Residue replacements in a minibinder against an Aquimarina lipocalin

The target is a lipocalin family protein from Aquimarina.

Target sequence: MNKRLPTYALLSVVLFFGMYSCGSNDANTSNATIIGTWQLQQEFSNEGEDTPFKEFPLSPCEKLTTLEVLVTRKFVENSYYEDFGTGGECIKHTEETRGGWKEESDGGYYFSYEKKNLLSFTKSDAILKDGNLEITVVYNDPDVGDDTTLKFIYSRMQSTN

Starting binder sequence: GIEIKKVLSASVPIDKEEGLIFIHAYLESKKGELVELRAVVFLDKNGNITEIQVRIPILKKLQ

In silico complex, binder last:
């Protein structure tokens, strides 16, 4: 399984959002707004409805992924991958993942992805939880034969400017 | 599952300290779909595989 292929010709990325393990600080209610820049921290999935979640480890390069949620009701995600041909250099994908967001009536959020993105899903749900952004996608996994939930945990990035 | 016609590109970073092999590949399915594969292979200290986790979301039709 030790194939080495150049990945520089790949122009698309499937959105994989981080999953939760941080956010034990429940006193941080000042993070009520989704607007800001978020960094991918963790990804979790189950293998069918009502099955336990397991962490899907992110590579160090994947954790450089950022999600910018804008006041304009838009979002932009920049994803990274390791280039095997350069000895593991982190390379930013040339195409950003883009879309719009809105607040739902229950206080959660809804993301709609532009169709020019190369995604197997067109929408996701999001909540602010313990100061983190938790994004959830449900899809039917044909290898499992049941619905699979992906959960992505992003932490808020501090401004450095 | 998804039946694969060919591999378009791949990278396989290895974290020997954590015993993890990461696999990231772009594939073409037999249905003409662009597929991104992400997988993690968990190894014990003897190098035996103890778990494999895989993501294969269908991205779009290539045709």
């Amino acid at each position: 399984m030790n194939k080495r292929l150049p990945t520089y010709a790949l122009l698309s990325v499937v959105l994989f959002f981080g999953m939760y393990s941080c956010g034990s600080n429940d006193a941080n209610t000042s993070n009520a707004t989704i607007i800001g820049t978020w960094q991918l921290q963790q990804e979790f999935s189950n293998e069918g409805e009502d099955t336990p979640f397991k962490e899907f480890p992110l590579s160090p390069c994947e954790k450089l992924t950022t999600l910018e949620v804008l006041v304009t009701r838009k979002f932009v995600e920049n994803s990274y991958y390791e280039d095997f041909g350069t000895g593991g250099e982190c390379i930013k994908h040339t195409e950003e993942t883009r879309g719009g967001w809105k607040e739902e009536s229950d206080g959660g959020y809804y993301f709609s992805y532009e169709k020019k993105n190369l995604l197997s899903f067109t929408k996701s749900d999001a909540i602010l939880k313990d100061g983190n952004l938790e994004i959830t996608v449900v899809y039917n996994d044909p290898d499992v034969g049941d619905d699979t939930t992906l959960k992505f945990i992003y932490s808020r990035m501090q401004s450095t400017n | 599952g998804i039946e694969i016609k060919k591999v378009l590109s791949a990278s396989v970073p290895i974290d020997k300290e954590e015993g993890l092999i990461f696999i990231h590949a772009y594939l073409e399915s037999k249905k003409g779909e662009l597929v991104e594969l992400r997988a993690v292979v968990f190894l014990d200290k003897n190098g035996n595989i103890t778990e494999i986790q895989v993501r294969i979301p269908i991205l779009k039709k290539l045709q």

All structures and outcomes described here are computed predictions, and none comes from an experiment.

Each design is compared with its parent, the best so far, initially the starting binder. The first carries V12W and F42W. Binder Val12 has no steady partner, while Phe42 rests against target Pro57. The predicted effect is negative, and neither replacement is kept. The model cannot place this binder reliably, so no contacts explain the result, though tryptophan's bulk may be hard to accommodate.

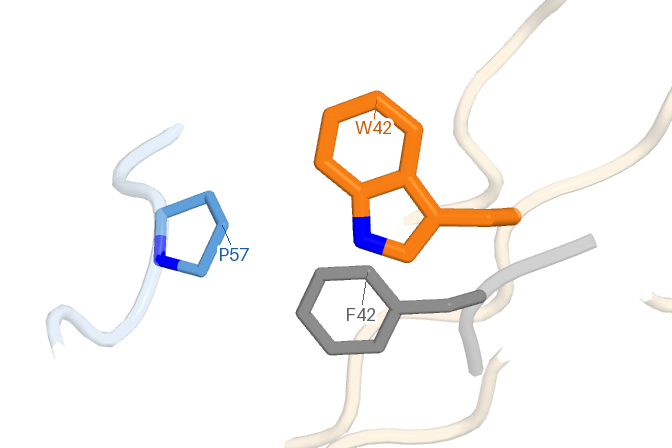
F42W beside target Pro57, with the old side chain gray, the new one orange and target residues blue. Throughout, dashed lines are the polar contacts of just the one model drawn; the text counts only contacts that most of the models share.

The next design pairs P13Y with L59H. Binder Pro13, in the first strand, touches target Glu82, and Leu59, in the fifth, grazes the target's Leu118–Ser120 loop. The modelled interface improves, making this the parent. The binder shifts: its Tyr13 reaches target Pro60 as well as Glu82, and its Tyr26 gains a hydrogen bond to target His93. His59 remains peripheral, so the tyrosine's broader surface is a plausible, though unisolated, cause.

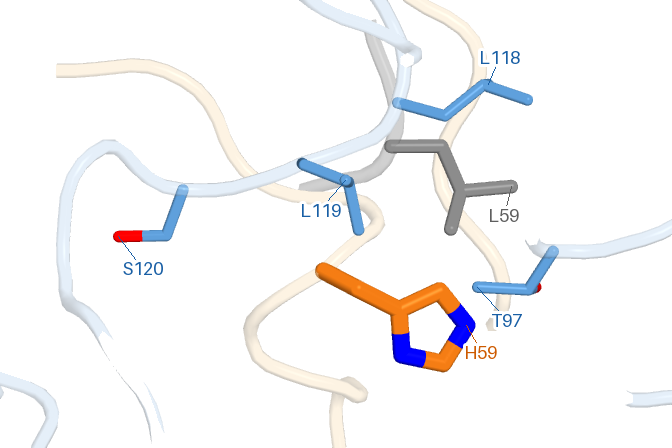
L59H near target Thr97 and Leu118–Ser120, with the old binder overlaid on the new pose.

Y26F removes the second-strand hydroxyl bonded to target His93, while F42H changes the third-strand ring lying on target Pro57. This design is more likely to bind, by the model, and both replacements carry forward. Phe26 nestles against target Tyr81 and His93, while His42 only brushes Pro57. Binder Glu36 now bonds to His93, and binder Arg55 reaches target Leu150. These gains may outweigh the lost packing.

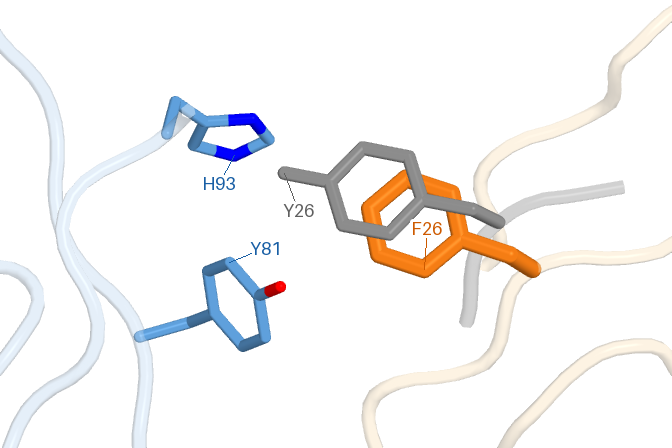
Y26F with target Tyr81 and His93.

Q53L and K60E follow. Binder Gln53, in the fourth strand, hydrogen-bonds to the backbone of target Glu55 and touches Phe56; binder Lys60 skims target Leu118 and Leu119. The pair is predicted to be very damaging and is dropped. Leu53 contacts target Lys54 and Phe56, but its hydrocarbon side chain cannot supply the hydrogen bond, a likely cost. Glu60 makes only glancing contacts.

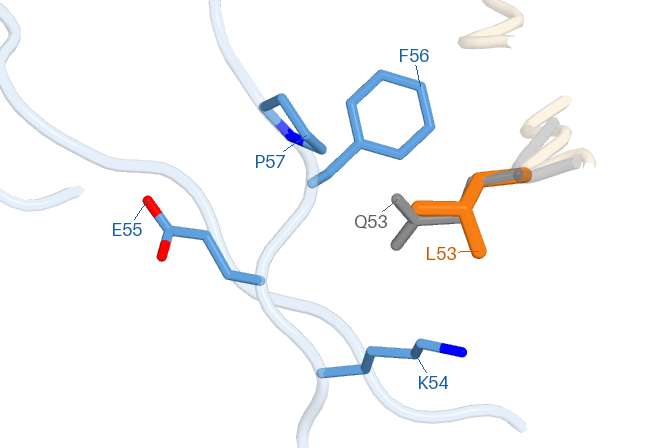
Q53L with target Lys54, Glu55, Phe56 and Pro57.

On the same parent, Q53L now comes with L62K, which changes a loop leucine touching target Leu118. The modelled interface deteriorates, and the parent stays. Leu53 again lacks the hydrogen bond, and Lys62 finds no lasting partner. The setback is smaller than the previous one, suggesting that K60E costs more than L62K.

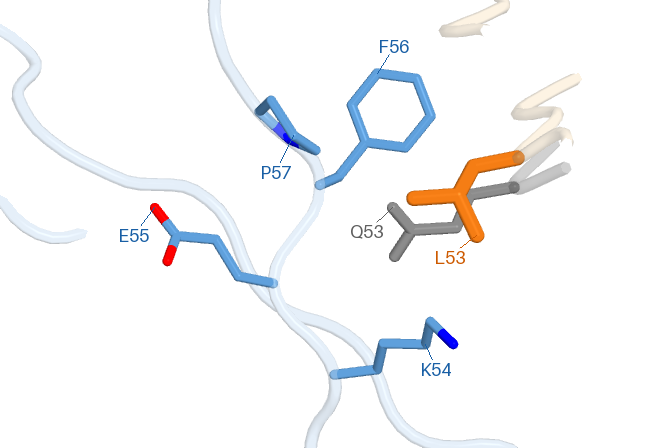
Q53L beside the target's Lys54–Pro57 stretch.

E18K changes a binder loop residue with no steady contact, and H59L restores leucine where histidine grazes target Leu118. The predicted effect is positive, giving a new parent. The binder repositions, and the Leu59 backbone hydrogen-bonds to the backbones of target Leu118 and Leu119. Binder Ile2 and Ile56 meet target Pro142, and binder Pro57 meets target Tyr139. These contacts probably explain more than the surroundings of Lys18, which sits near the like-charged target Lys63.

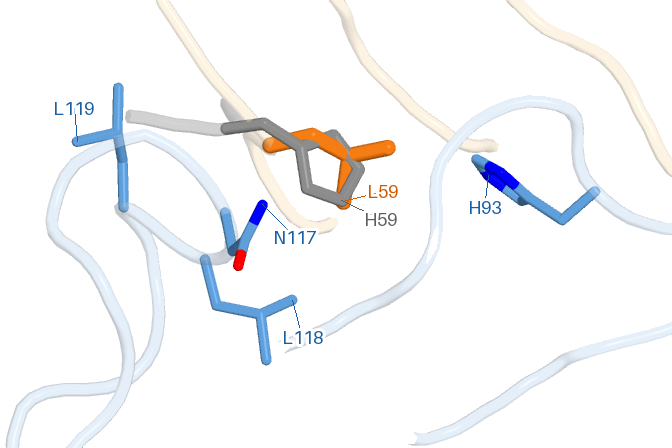
H59L with target His93, Asn117, Leu118 and Leu119.

Q53L is next combined with L59I, altering the binder residues bonded to target Glu55 and to target Leu118 and Leu119, respectively. By the model, this design is far less likely to bind, and it is set aside. Both positions lose their hydrogen bonds as the binder moves, although Ile59 touches target Leu119. Isoleucine branches next to the backbone, which might disturb the pairing.

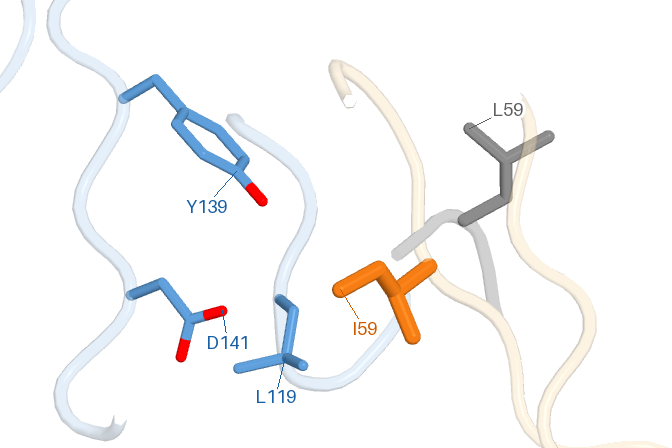
L59I near target Leu119, Tyr139 and Asp141, with the old binder overlaid on the new pose.

Another design combines R38N and K60E. Binder Arg38, in the third strand, forms salt bridges with target Glu43 and Glu62 and leans on Phe56; in this parent, Lys60 pairs with target Glu95. The modelled interface deteriorates sharply, so neither is retained. Asn38 keeps only the Phe56 contact, and Glu60 lies against target Asn117. Losing positive charge opposite these glutamates is the likely problem.

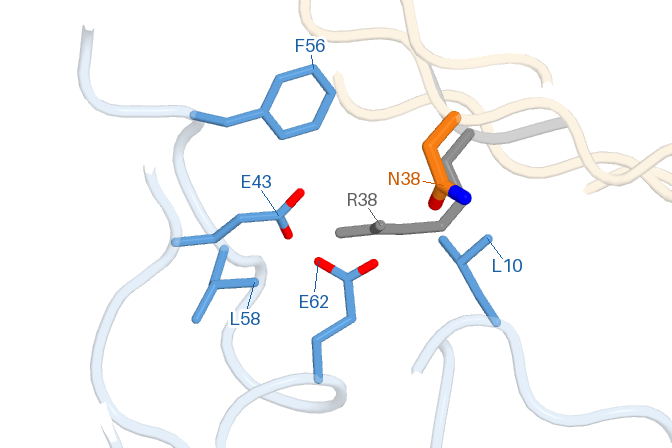
R38N with target Glu43, Phe56, Leu58 and Glu62.

I52V shortens a fourth-strand residue with no regular target contact, while L59F changes the leucine paired with target Leu118 and Leu119. The combination is predicted to be damaging, and the parent stands. Val52 remains unengaged, and in the altered pose Phe59 merely skims target Asn117. The larger ring may fit poorly with the backbone pairing.

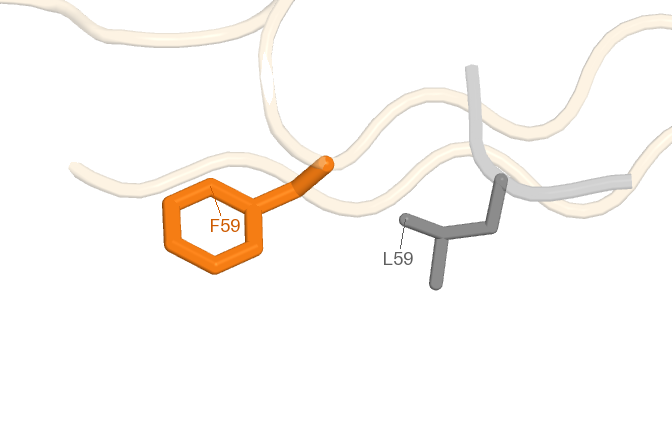
L59F, with the old binder overlaid on the new pose and no target residues drawn.

R38H comes with I58L. Binder Arg38 bridges target Glu43 and Glu62, while the binder's loop residue Ile58 bonds through its backbone to target Leu119 and Ser120. The predicted effect is strongly negative, and both are discarded. His38 touches target Phe56 and hydrogen-bonds to Glu62, but this shorter, mostly neutral side chain forms no salt bridge. Leu58 loses the backbone bonds, so either replacement could be responsible.

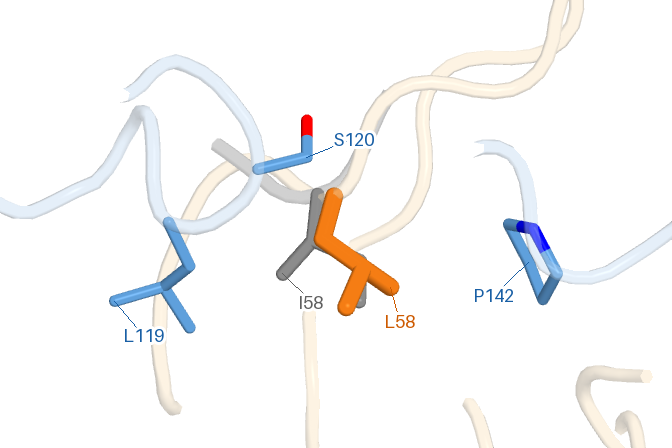
I58L with target Leu119, Ser120 and Pro142.

F26Y returns a hydroxyl to the ring touching target Tyr81 and His93, and Q53I replaces the glutamine bonded to target Glu55. This design is much less likely to bind, by the model, and is not kept. Tyr26 bonds to His93 but leaves Tyr81, while Ile53 retains only target Phe56. Once again, hydrophobic contact at position 53 seems a poor substitute for the hydrogen bond.

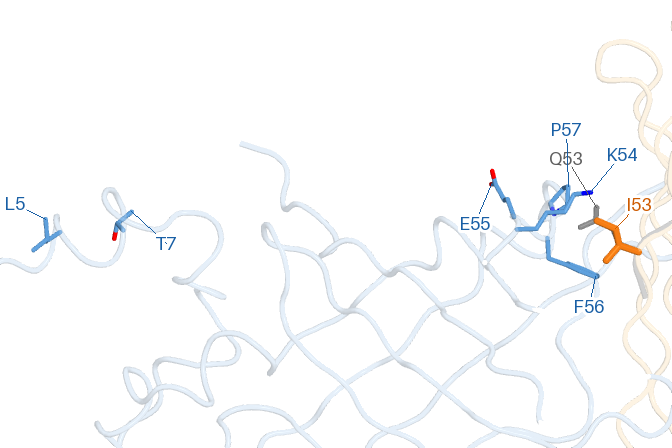
Q53I with target Lys54, Glu55, Phe56 and Pro57.

R55E and L59E both introduce glutamate. Binder Arg55, in the fourth strand, forms a salt bridge with target Glu43, bonds to Ser45 and touches Phe56 and Leu150; binder Leu59 pairs with target Leu118 and Leu119. The modelled interface deteriorates greatly, leaving the parent in place. Glu55 faces target Glu43, probably repelling it. The binder shifts, and Glu59 trades the backbone pairing for a hydrogen bond to target Thr122.

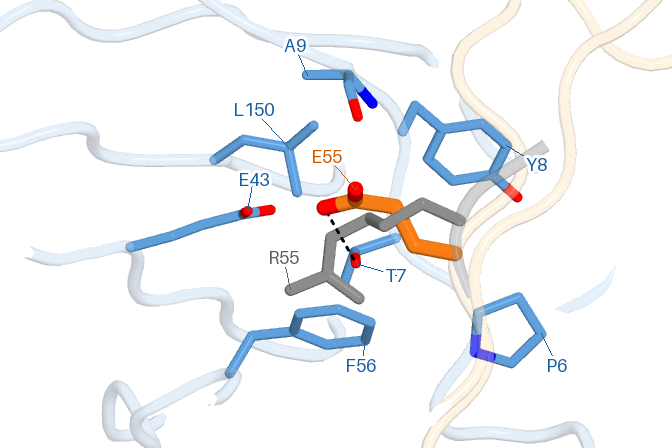
R55E with target residues including Glu43, Phe56 and Leu150.

Q53W changes the partner of target Glu55 and Phe56, and P57L changes the binder loop proline resting on target Tyr139. Their predicted effect is negative, and neither carries forward. Trp53 spreads across target Glu47, Lys54 and Phe56 without the hydrogen bond, while Leu57 only grazes target Phe121. Binder Ile56 also loses its contacts, suggesting that proline's rigidity helps position this loop.

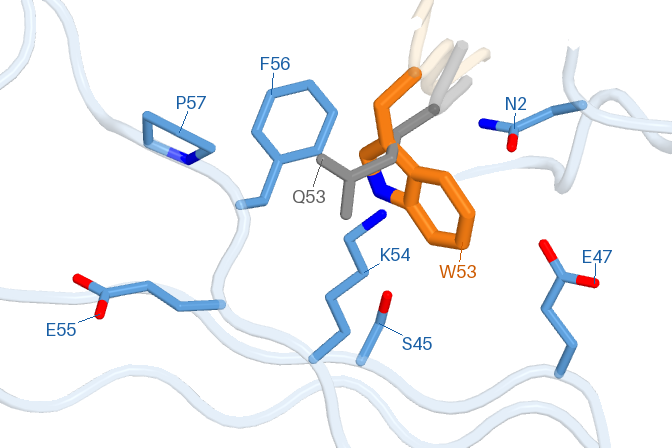
Q53W with target Glu47 and Lys54–Pro57.

R38L replaces the arginine bridging target Glu43 and Glu62, while E51D shortens the fourth-strand glutamate paired with target Lys54. The model finds this design less likely to bind, and the parent remains. Asp51 preserves its salt bridge, whereas Leu38 keeps only target Phe56 in a shifted pose. The missing arginine charge is therefore the likelier cause.

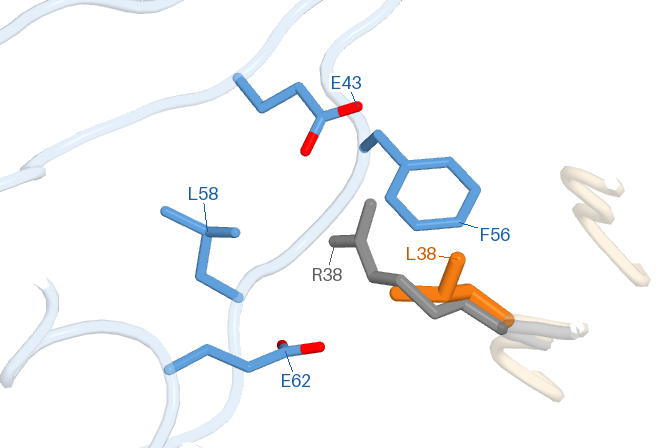
R38L with target Glu43, Phe56, Leu58 and Glu62.

I56Y and I58M share a binder loop. Ile56 touches target Pro142 and bonds through its backbone to Tyr139; Ile58 pairs with target Leu119 and Ser120. The replacements are predicted to be tolerated, with no clear gain, so the parent is unchanged. Tyr56 adds contact with target Leu119 and a hydrogen bond to Asp143, while Met58 exchanges its backbone bonds for contact with target Asn117. Gains and losses may cancel.

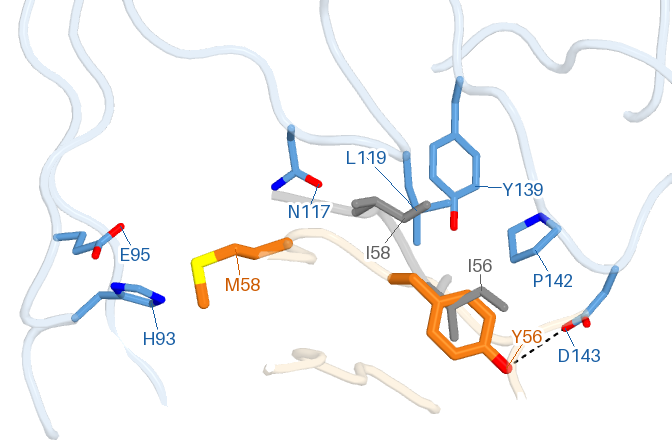
I56Y and I58M with target Asn117, Leu119, Tyr139, Pro142 and Asp143.

H42F restores phenylalanine where histidine brushes target Pro57, and K60E reverses the charge paired with target Glu95. Together they are predicted to be severely damaging and are dropped. Phe42 regains its packing, but Glu60 sits near the like-charged Glu95, despite forming a salt bridge with target Lys115. Repulsion may help displace the binder, whose Ile56 and Ile58 lose backbone bonds.

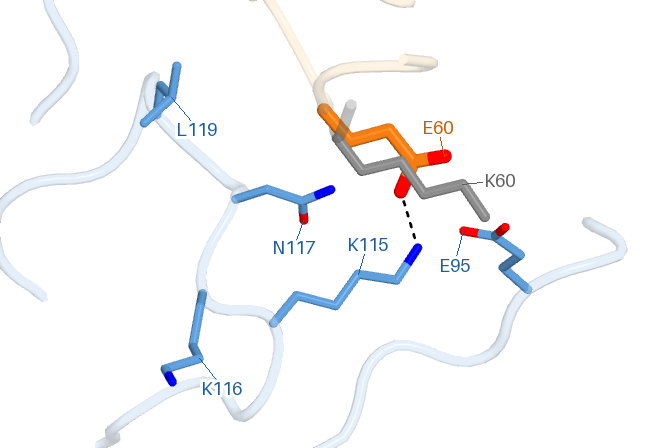
K60E with target Glu95, Lys115, Lys116, Asn117 and Leu119.

I2T alters a binder loop residue touching target Pro142, and L59P alters the partner of target Leu118 and Leu119. The modelled interface deteriorates, and the parent is retained. The binder moves, and neither new residue holds a contact. Proline has no backbone amide hydrogen to donate, which could disrupt the pairing, while threonine offers less hydrophobic surface.

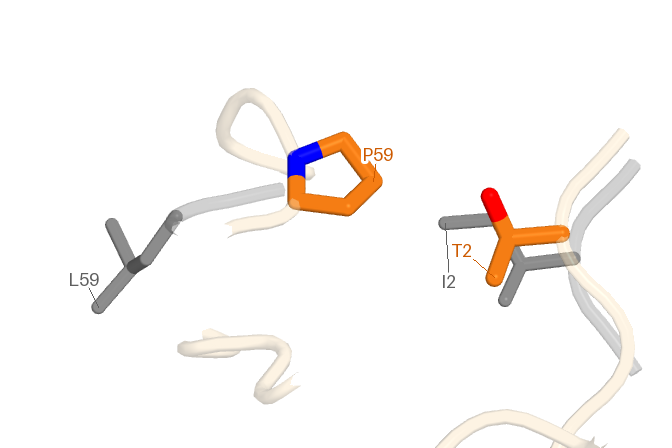
L59P and I2T, with the old binder overlaid on the new pose and no target residues drawn.

F22N accompanies I58V. Binder Phe22, in the second strand, covers target Pro57, Leu58 and Ser59; binder Ile58 bonds to target Leu119 and Ser120. The predicted effect is strongly negative, and neither is kept. Val58 preserves the isoleucine's contacts. Asn22 touches Ser59 and bonds to the Pro57 backbone but covers less of that target loop, so the lost aromatic surface is the likelier cause.

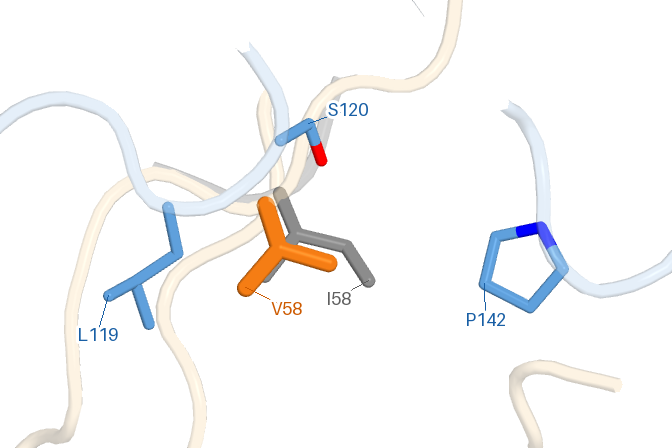
I58V with target Leu119, Ser120 and Pro142.

The best design overall carries P13Y, E18K, Y26F and F42H, with position 59 back at leucine. By the model, it is far more likely to bind than the start, and its interface is confidently predicted.

Final binder sequence: GIEIKKVLSASVYIDKEKGLIFIHAFLESKKGELVELRAVVHLDKNGNITEIQVRIPILKKLQ

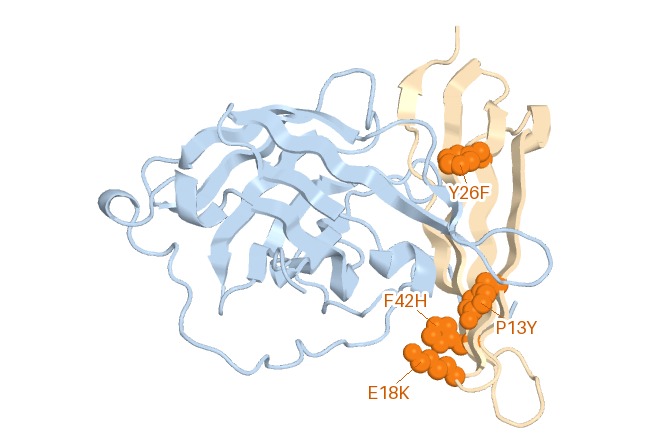
The final complex, with the target pale blue, the binder pale orange and side chains that differ from the start as orange spheres.

The predictions favor a binder that meets the target's glutamates with long, positive side chains: Arg38 opposite Glu43 and Glu62, Arg55 opposite Glu43, and Lys60 opposite Glu95. Along the target's Lys54–Ser59 loop, they favor the aromatic surface of binder Phe22 and the hydrogen-bonding amide of binder Gln53. Binder Tyr13 adds ring contact with target Pro60 and Glu82, as binder Phe26 does with target Tyr81 and His93. Binder Pro57, Ile58 and Leu59 appear to support backbone pairing with the target's Leu118–Ser120 loop.

The predictions disfavor designs with acidic residues at binder positions 55 or 60, neutral ones at 38, hydrophobic ones at 53, a small polar one at 22, or replacements at 59 that undo the pairing. Because replacements come in pairs, each preference is an inference, best supported where it recurs, at positions 38, 53, 59 and 60.